# Editing a nanobody against RNA polymerase subunit Rpo11

The target was the DNA-directed RNA polymerase subunit Rpo11 from a Nitrososphaeria archaeon.

Target sequence: MKLNVVKERDDYIELIIKDEDQSVLDALSEVLQKMQGVEYAGHALLHPLTGEIRLIVKTKSQEIKAREALLKALEELADITDKLKSYIEAL

Starting nanobody, numbered sequentially along the chain: QVQLQESGGGLVQAGGSLRLSCAASGTISIINYMGWYRQAPGKERELVAGIEDDGSTEYADSVKGRFTISRDNAKNTVYLQMNSLKPEDTAVYYCAVLGFDSSGKYSLAAYWGQGTQVTVSS

Modelled complex:
Amino acid sequence: MKLNVVKERDDYIELIIKDEDQSVLDALSEVLQKMQGVEYAGHALLHPLTGEIRLIVKTKSQEIKAREALLKALEELADITDKLKSYIEAL
Amino acid sequence: QVQLQESGGGLVQAGGSLRLSCAASGTISIINYMGWYRQAPGKERELVAGIEDDGSTEYADSVKGRFTISRDNAKNTVYLQMNSLKPEDTAVYYCAVLGFDSSGKYSLAAYWGQGTQVTVSS
Repeated sequence: MKLNVVKERDDYIELIIKDEDQSVLDALSEVLQKMQGVEYAGHALLHPLTGEIRLIVKTKSQEIKAREALLKALEELADITDKLKSYIEAL
Repeated sequence: QVQLQESGGGLVQAGGSLRLSCAASGTISIINYMGWYRQAPGKERELVAGIEDDGSTEYADSVKGRFTISRDNAKNTVYLQMNSLKPEDTAVYYCAVLGFDSSGKYSLAAYWGQGTQVTVSS
């Protein structure tokens, strides 16, 4: 996975992500889209042959900064996977 | 529904100029990025130039100083001014647009034009 920051403001972050599966970013986008303070969020494969995925998050900065929203969404995904792992271990 | 309308391609002699245009219309509400890619026979599609909604630009090294990208946010239109054209610039040029569609869940998507042929004769 390679990551480049295209642009970052208090209320906006845009990343280019390479060498990553879209299914991981689908889950991240869903968490972001449901988060309080997020105006819009999404990801798209810009060019199939380059494998460059753009991830964009826009927030109401008085409620949450864009970088903070992204980090919170990542933490939520990590918690979900930890819960699943615990259930599997208890089988 | 999002539509891209490209124009400006054609045949030109080396040293000449062409201006490409691409207008985005329909249900697209936020356009974060507009750009031009090209594909020559036997080669991979490559970036030519891109422009963000704040006006910041990027260019392939092979076109720096000869090509200029610009956009008109009021018209949702991107332009590529191509000067000092060389036979090596011969390719199909594709408009690319990245933005959020208002006809649903506000999902981000990439949109591509059908391409316009640019042919530079020696």

All structures and effects described here are a model's predictions, plausible but untested by experiment.

## The CDR loops and the target's Tyr40

The starting nanobody was the first template. Ile30Val/Asp53Glu/Phe100Gly/Ala110Gln changed binder residues that lay against the target's Tyr40 (Ile30), Lys7 (Asp53, by a salt bridge), Tyr40 to Gly42 (Phe100) and Leu46 (Ala110). The mutant ranked far lower, and could not be placed reliably on the target. Glycine removes a large nonpolar surface and loosens the loop, a plausible cost, though the edits could not be separated.

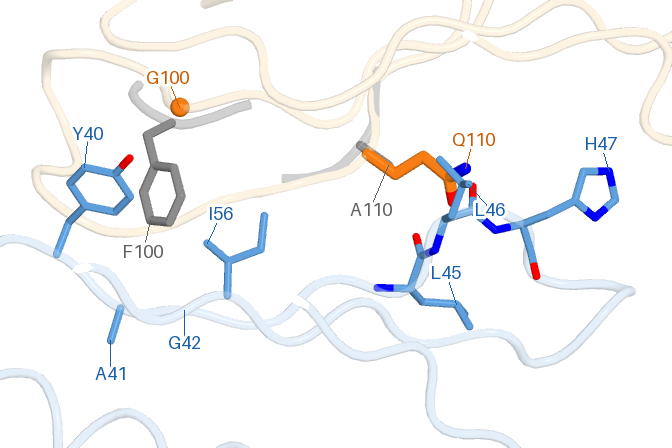
Ala110Gln and Phe100Gly laid onto the template's pose near target Tyr40 and Leu46, with old side chains gray, new ones orange and target residues blue. In every panel, a dashed line is a polar contact in that particular model; some don't hold up in repeat predictions, and the text doesn't count them.

In Ile30Val/Tyr106His/Ser107Thr, the binder's Ile30 had rested on target Tyr40, Tyr106 had grazed target Ala41, and Ser107 had no lasting partner. Predicted binding was essentially unchanged, and the template stayed. Val30 still reached Tyr40, so the smaller side chain seemed adequate, while His106 and Thr107 made no stable contact.

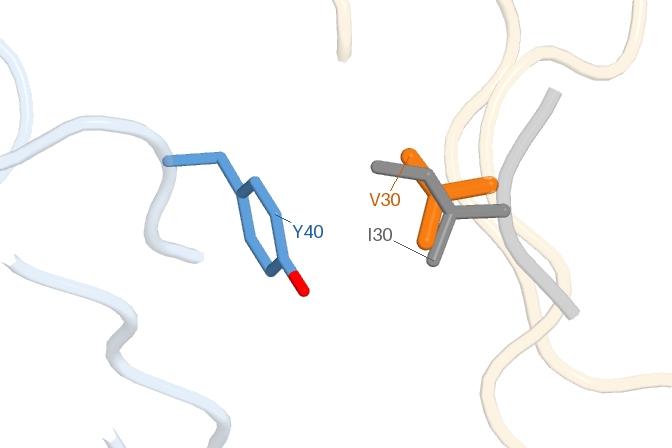
Ile30Val beside target Tyr40.

Phe100Val/Tyr106His/Ala110Met replaced the binder's ring over target Tyr40 to Gly42, the tyrosine near target Ala41 and the alanine on target Leu46. It far outperformed the template in silico and took its place. The pose shifted: Val100 kept to Tyr40, Met110 lay on target Ala44, and His106 hydrogen-bonded to the backbone of target Glu39 while pairing its own backbone with Ala41. The binder's Asn32 gained a hydrogen bond to target Arg54 and its Tyr37 one to the Leu46 backbone, although its Asp54 lost the salt bridge to Lys7. Since His106 had found no partner alongside Phe100, the smaller valine may have let CDR3 settle against the target's strand, with Met110 possibly contributing.

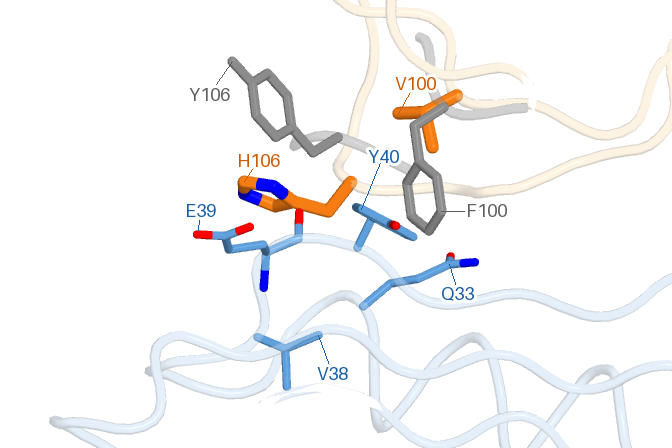
Tyr106His and Phe100Val near target Gln33 and Val38 to Tyr40, with the old binder laid onto the new pose.

## The rim at the target's Gln33 and His47

Tyr33Phe/Glu58Lys/Ser107Thr altered the binder's contacts with target Leu46, His47 and Gln33, respectively. Predicted binding was reduced. Phe33 stayed on Leu46 and Thr107 added a hydrogen bond to Gln33, but Lys58 touched His47 without the glutamate's hydrogen bond. CDR1 also rearranged: Ile30 left target Tyr40, and Asn32 traded its bonds to target Tyr12 and Arg54 for one to Glu14, which may have outweighed the gain.

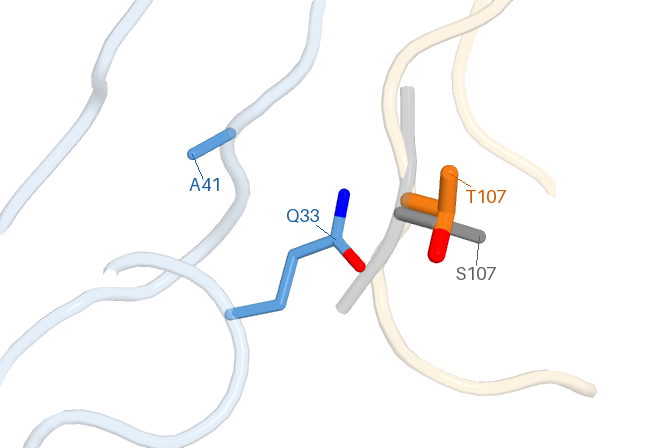
Ser107Thr beside target Gln33 and Ala41.

Next came Asn32Asp/Asp54Pro/Leu108Phe. The binder's Asn32 had bonded to target Tyr12 and Arg54, Asp54 was free, and Leu108 lay over target Tyr40, Gly42 and Ile56, its backbone paired with Ala41. The edits were expected to hurt badly, and no dependable pose emerged. A new charge near target Glu14, a proline constraining CDR2 or a ring crowding the strand could each have been responsible.

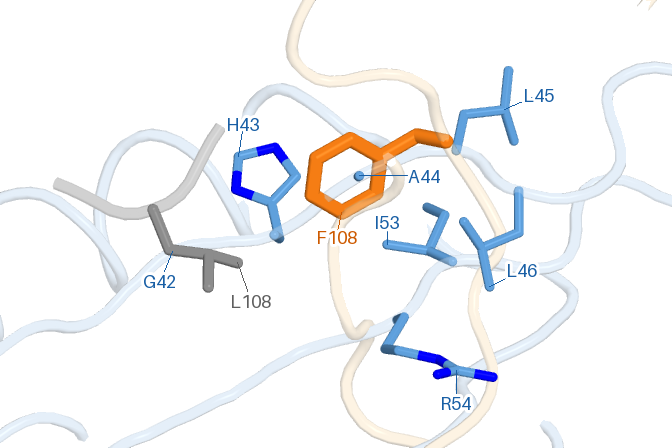
Leu108Phe laid onto the template's pose, near target Gly42 to Leu46 and Arg54.

Ile30Thr/Glu58Tyr/Val100Ala changed the binder's Ile30 and Val100, both on target Tyr40, and Glu58, hydrogen-bonded to target His47. This mutant ranked lower. Each new residue kept its neighbor, but the bond to His47 disappeared, as did the one from binder Asn32 to target Arg54. Threonine and alanine offer less nonpolar surface to an aromatic ring, which perhaps weakened the hold on Tyr40.

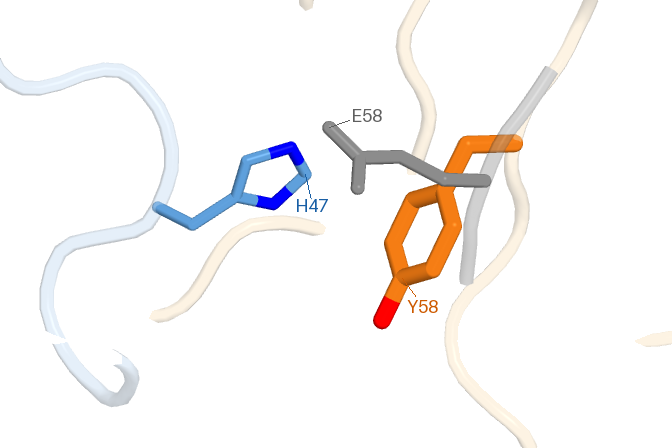
Glu58Tyr beside target His47.

Of the binder residues in Glu58Lys/Gly104Arg/Lys105Arg/Ala109Lys, only Glu58 had a steady partner, target His47. The mutant was predicted to stabilize the complex and became the template. Lys58 remained against His47, Arg105 brushed target Glu39 and Tyr40, and Arg104 and Lys109 stayed free. The binder's His106 gained a bond to the backbone of target Val38, Met110 reached target Leu46, and Glu52 no longer sat close to the like-charged target Glu14. Added positive charge may have suited this acidic target, although no new salt bridge appeared.

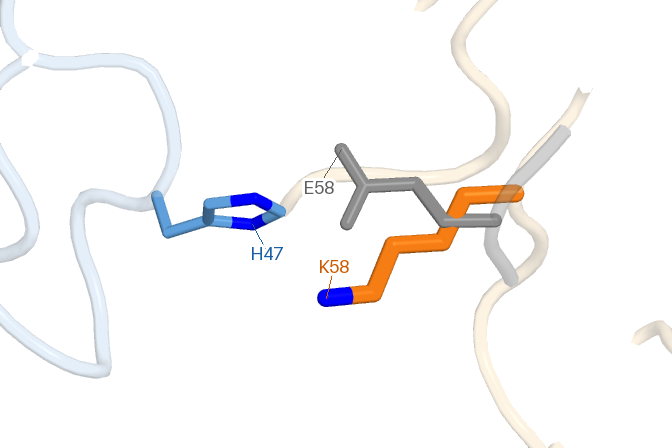
Glu58Lys beside target His47.

## The target's strand from Glu39 to Gly42

Tyr33Phe/Gly99Ala/Val100Phe involved the binder's Tyr33 on target Leu46, the contact-free Gly99, and Val100 on target Tyr40. It was predicted to destabilize the complex severely. Phe100 spread across target Tyr40 to Gly42 and Ile56, but the pose moved. Binder Asp53 formed a salt bridge with target Lys7, while the framework's Tyr37 and Glu46 lost their packing against target Leu46, Pro48 and Leu49. Extra bulk in CDR3 probably levered the framework away.

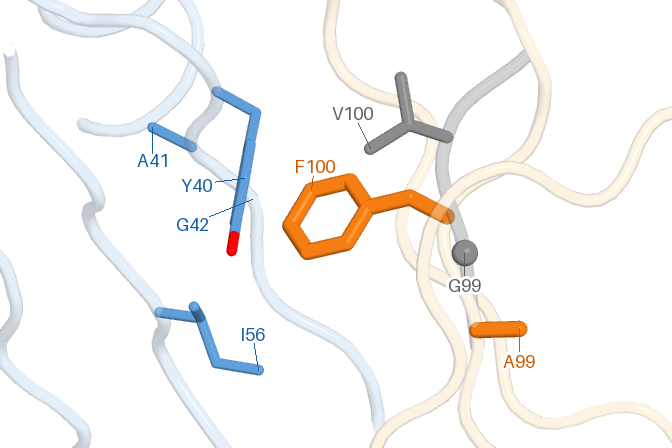
Val100Phe and Gly99Ala near target Tyr40 to Gly42 and Ile56.

Tyr33Phe/Asp53Ser/Val100Phe/His106Tyr changed the binder's contacts with target Leu46 (Tyr33) and Tyr40 (Val100), the unengaged Asp53, and His106, which lay on target Gln33 and bonded to the backbone at Val38, Glu39 and Ala41. The mutant ranked far lower. Tyr106 held only Gln33, Phe33 slipped off Leu46, and Ser53 merely skimmed target Lys7. With Phe100 again covering the strand, the same framework contacts vanished, suggesting trouble at both ends of the interface.

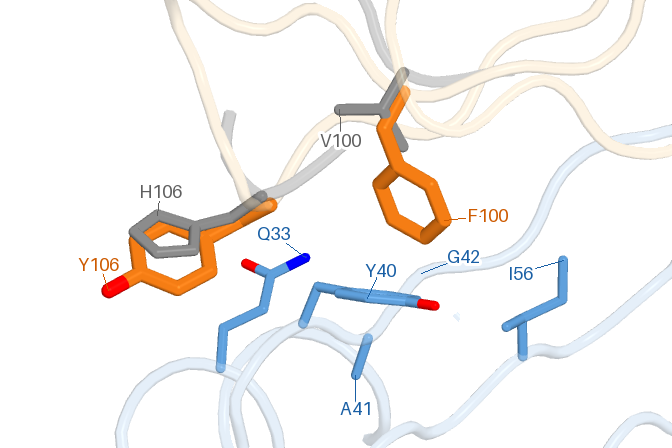
His106Tyr and Val100Phe near target Gln33, Tyr40 to Gly42 and Ile56, with the old binder laid onto the new pose.

In Asp53Ser/Lys58Glu/Val100Phe, the binder's Asp53 had been free, Lys58 on target His47 and Val100 on target Tyr40. Predicted binding was sharply reduced. Glu58 lost His47, Phe100 took up its broad footprint, and the framework again gave up packing on target Leu46 and Leu49. Binder Glu52 also neared target Glu14, as in both preceding mutants. Val100Phe was the edit they shared, making it the likeliest cause: the ring touched more locally but apparently seated the whole binder less well.

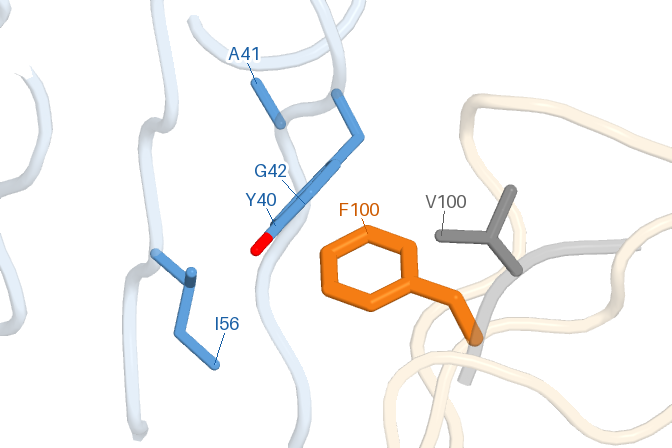
Val100Phe over target Tyr40 to Gly42 and Ile56.

Tyr33Ile/Asp53Trp/Arg105Ser/His106Val replaced the binder's ring on target Leu46, the free Asp53, the arginine near target Glu39 and the histidine bonded to the target's backbone. It underperformed badly in silico, with no trustworthy pose. Valine cannot make side-chain hydrogen bonds, which may have mattered, but the other edits were substantial too.

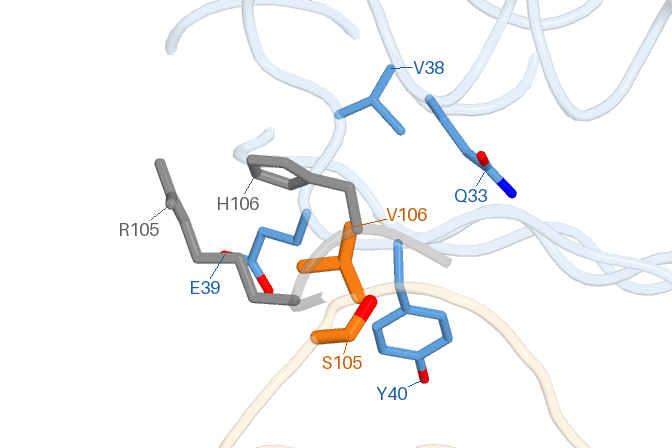
His106Val and Arg105Ser near target Gln33 and Val38 to Tyr40.

## The target's Ala44 and the edge near Val38

Ile30Pro/Asp53Tyr/Leu98Thr/Ser107Tyr altered binder residues resting on target Tyr40 (Ile30) and Ala44 (Leu98), along with the free Asp53 and Ser107, which grazed target Gln33 and Ala41. The set was expected to hurt greatly, and the binder's position became uncertain. Proline might have distorted CDR1 and threonine thinned the nonpolar cover on Ala44, but there were no reliable contacts to test either idea.

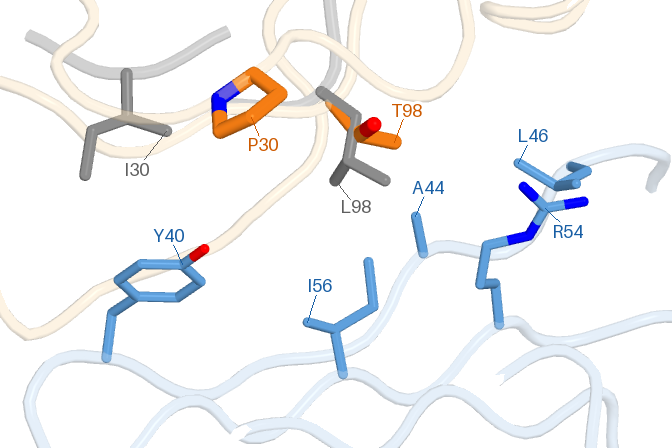
Leu98Thr and Ile30Pro with target Tyr40, Ala44, Leu46, Arg54 and Ile56.

Arg105His/His106Trp/Ser107Phe rewrote the stretch of CDR3 facing target Gln33 and Val38 to Ala41, where the binder's His106 supplied the hydrogen bonds. The mutant ranked far lower. Trp106 lay on target Tyr40, Phe107 on target Glu30 and Gln33, and His105 just reached Gln33. Binder Leu108 gained a backbone bond to target His43, but the bonds from position 106 were gone, and aromatic packing seemed a poor substitute.

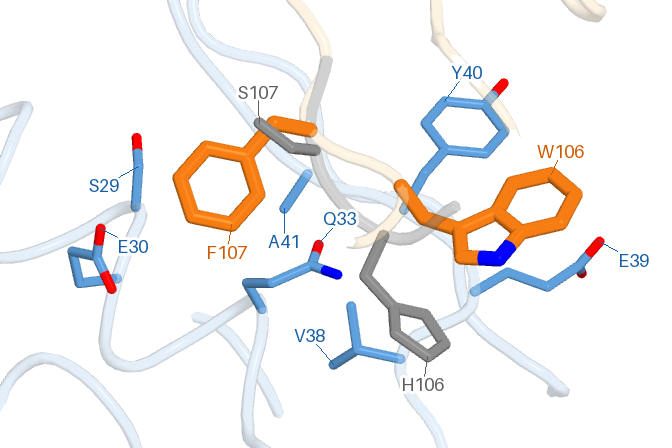
His106Trp and Ser107Phe near target Glu30, Gln33 and Val38 to Ala41.

Asn32Ile/Leu98Ile/His106Thr changed the binder's hydrogen-bonding partner for target Tyr12 and Arg54, its leucine on target Ala44 and its backbone-binding histidine. It was predicted to destabilize the complex strongly. Ile98 kept Ala44, but Ile32 offered only nonpolar contact with target Ile56. Thr106 retained the pairing with target Ala41 yet bonded to the backbone of Gln33 instead of Val38 and Glu39. The lost polar anchors probably contributed, and framework packing also loosened.

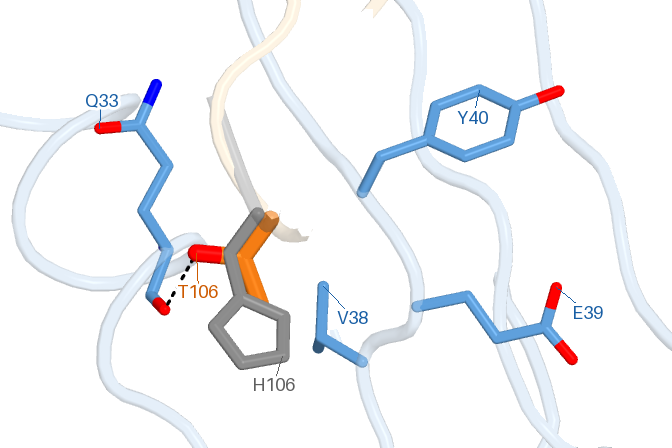
His106Thr beside target Gln33 and Val38 to Tyr40.

Asn32Trp/Val100Met/His106Asn/Ser107Thr revisited the binder's Asn32 and His106 anchors, together with Val100 on target Tyr40 and Ser107 near target Gln33. Predicted binding fell steeply. Asn106 bonded to the backbone of target Gln33 and Val38, though not Glu39, and Thr107 leaned on Gln33. Trp32 gave up the bonds to target Tyr12 and Arg54 and joined Met100 on Tyr40, while binder Leu108 lost that contact, suggesting crowding around the ring.

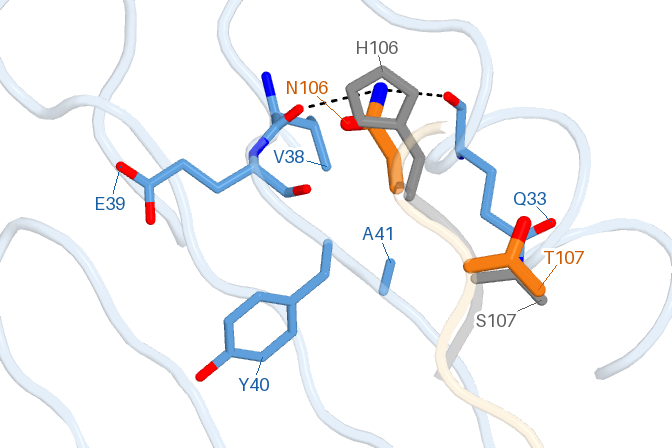
His106Asn and Ser107Thr near target Gln33 and Val38 to Ala41.

## The sheet around the target's Leu46 and Arg54

In Glu52Gln/Leu98Trp/His106Tyr, the binder's Glu52 had formed a salt bridge with target Arg54, Leu98 had covered target Ala44, and His106 had gripped the target's backbone. The mutant far underperformed the template in silico. Trp98 stretched over target His43, Ala44, Leu46, Arg54 and Ile56, but binder Asn32 lost its hydrogen bonds, Gln52 could not keep the salt bridge, and Tyr106 missed target Val38 and Glu39. A larger nonpolar footprint apparently did not repay those polar losses.

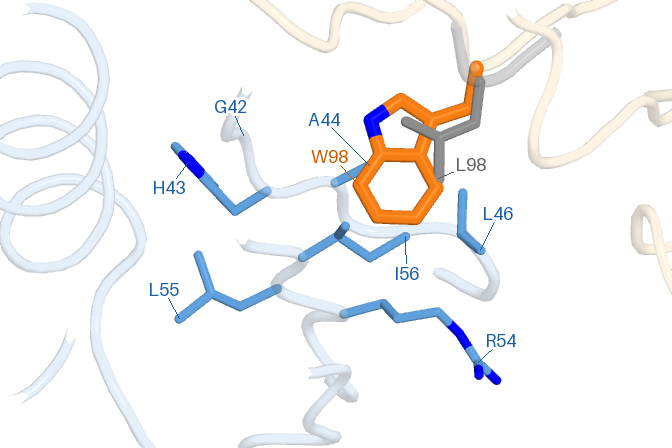
Leu98Trp over target His43, Ala44, Leu46, Arg54 and Ile56.

Tyr33Phe/Lys58Leu/Arg104Asn changed the binder's Tyr33 on target Leu46, Lys58 on target His47 and the unengaged Arg104. It ranked higher and became the template. Phe33 stayed on Leu46, Leu58 only brushed His47, Asn104 remained free, and binder Met110 lost its contact with Leu46. These contacts did not explain the gain. They did suggest that the tyrosine hydroxyl was dispensable, and that Tyr33Phe alone was unlikely to account for the earlier losses.

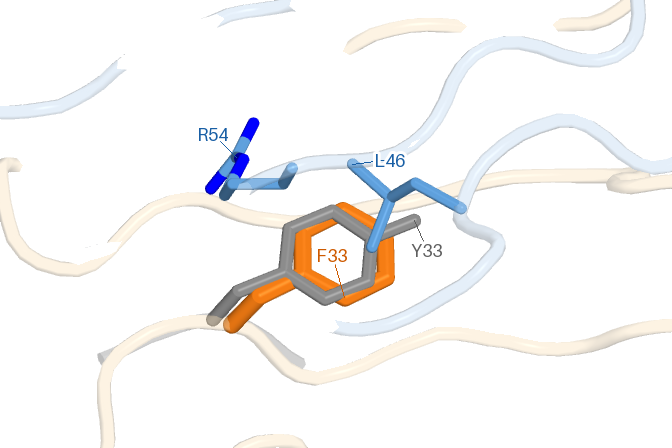
Tyr33Phe beside target Leu46 and Arg54.

Asn32Asp/Asp53Gln/His106Phe altered the binder's link to target Tyr12, Arg54 and Ile56, a glancing contact with target Lys7, and the histidine on the target's backbone. The edits were expected to hurt severely. Asp32 only skimmed its neighbors despite the positive Arg54, and Gln53 touched nothing steadily. Phe106 kept target Gln33 and the Ala41 pairing, but its ring had no donor for Val38 or Glu39. Lost hydrogen bonds at both anchors were the likely cost.

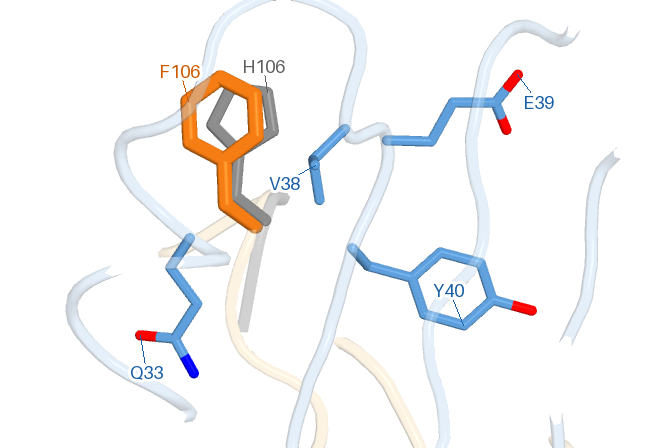
His106Phe beside target Gln33 and Val38 to Tyr40.

Ile30Thr/Phe33Leu/His106Arg/Leu108Tyr replaced binder residues on target Tyr40 (Ile30), Leu46 (Phe33), the Val38 and Glu39 backbone (His106), and Tyr40, Gly42 and Ile56 (Leu108). The mutant ranked far lower. Thr30 kept Tyr40, Arg106 bonded to the Val38 backbone but not that of Glu39, and Tyr108 added a backbone bond to target His43. Leu33, however, hardly reached Leu46, and the binder's Asn32 and Glu46 left target Ile56 and Leu49. The bulkier CDR3 may have disturbed the overall fit.

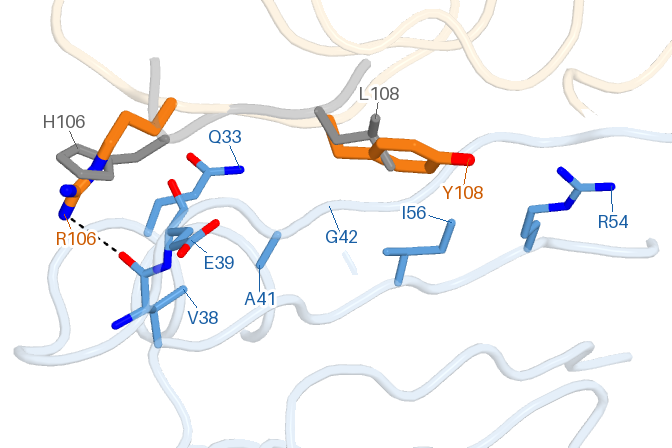
Leu108Tyr and His106Arg near target Gln33, Val38, Glu39, Gly42 and Ile56.

## The whole interface

The best design was the template produced by Tyr33Phe/Lys58Leu/Arg104Asn. Relative to the start it carried Tyr33Phe/Glu58Leu/Phe100Val/Gly104Asn/Lys105Arg/Tyr106His/Ala109Lys/Ala110Met, and it ranked far higher, with a confidently modelled interface.

Final sequence: QVQLQESGGGLVQAGGSLRLSCAASGTISIINFMGWYRQAPGKERELVAGIEDDGSTLYADSVKGRFTISRDNAKNTVYLQMNSLKPEDTAVYYCAVLGVDSSNRHSLKMYWGQGTQVTVSS

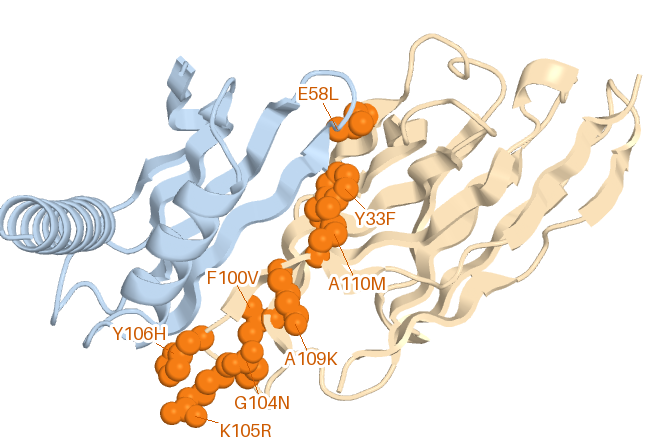
The final complex, with the target pale blue, the binder pale orange and side chains that differ from the start as orange spheres.

Because edits always came in groups, the preferences at single positions remained inferences. The predictions favored a CDR3 seated along the target's strand, with the backbones of binder residues 106 and 108 bonded to target Ala41. Histidine at 106 was preferred, plausibly because it reached the backbone of both Val38 and Glu39, which no replacement was seen to do. Around it, they favored moderate aliphatic side chains: Ile30 and Val100 on target Tyr40, Leu108 over Gly42 and Ile56, and Leu98 and Met110 on Ala44.

Across the sheet, the favored binder had a neutral, polar Asn32 for target Tyr12 and Arg54, an acidic Glu52 for Arg54, and an aromatic ring at 33 for Leu46. Its framework completed the surface, with Tyr37, Glu44, Glu46 and Leu47 covering target Leu46 to Leu49. Positions 58 and 104 tolerated varied side chains, and a salt bridge to target Lys7 appeared dispensable. The predictions argued against large rings at binder positions 98, 100, 106 and 108, against bringing acidic groups close to target Glu14, and against any local gain in contact that cost the hydrogen-bond anchors or lifted the framework.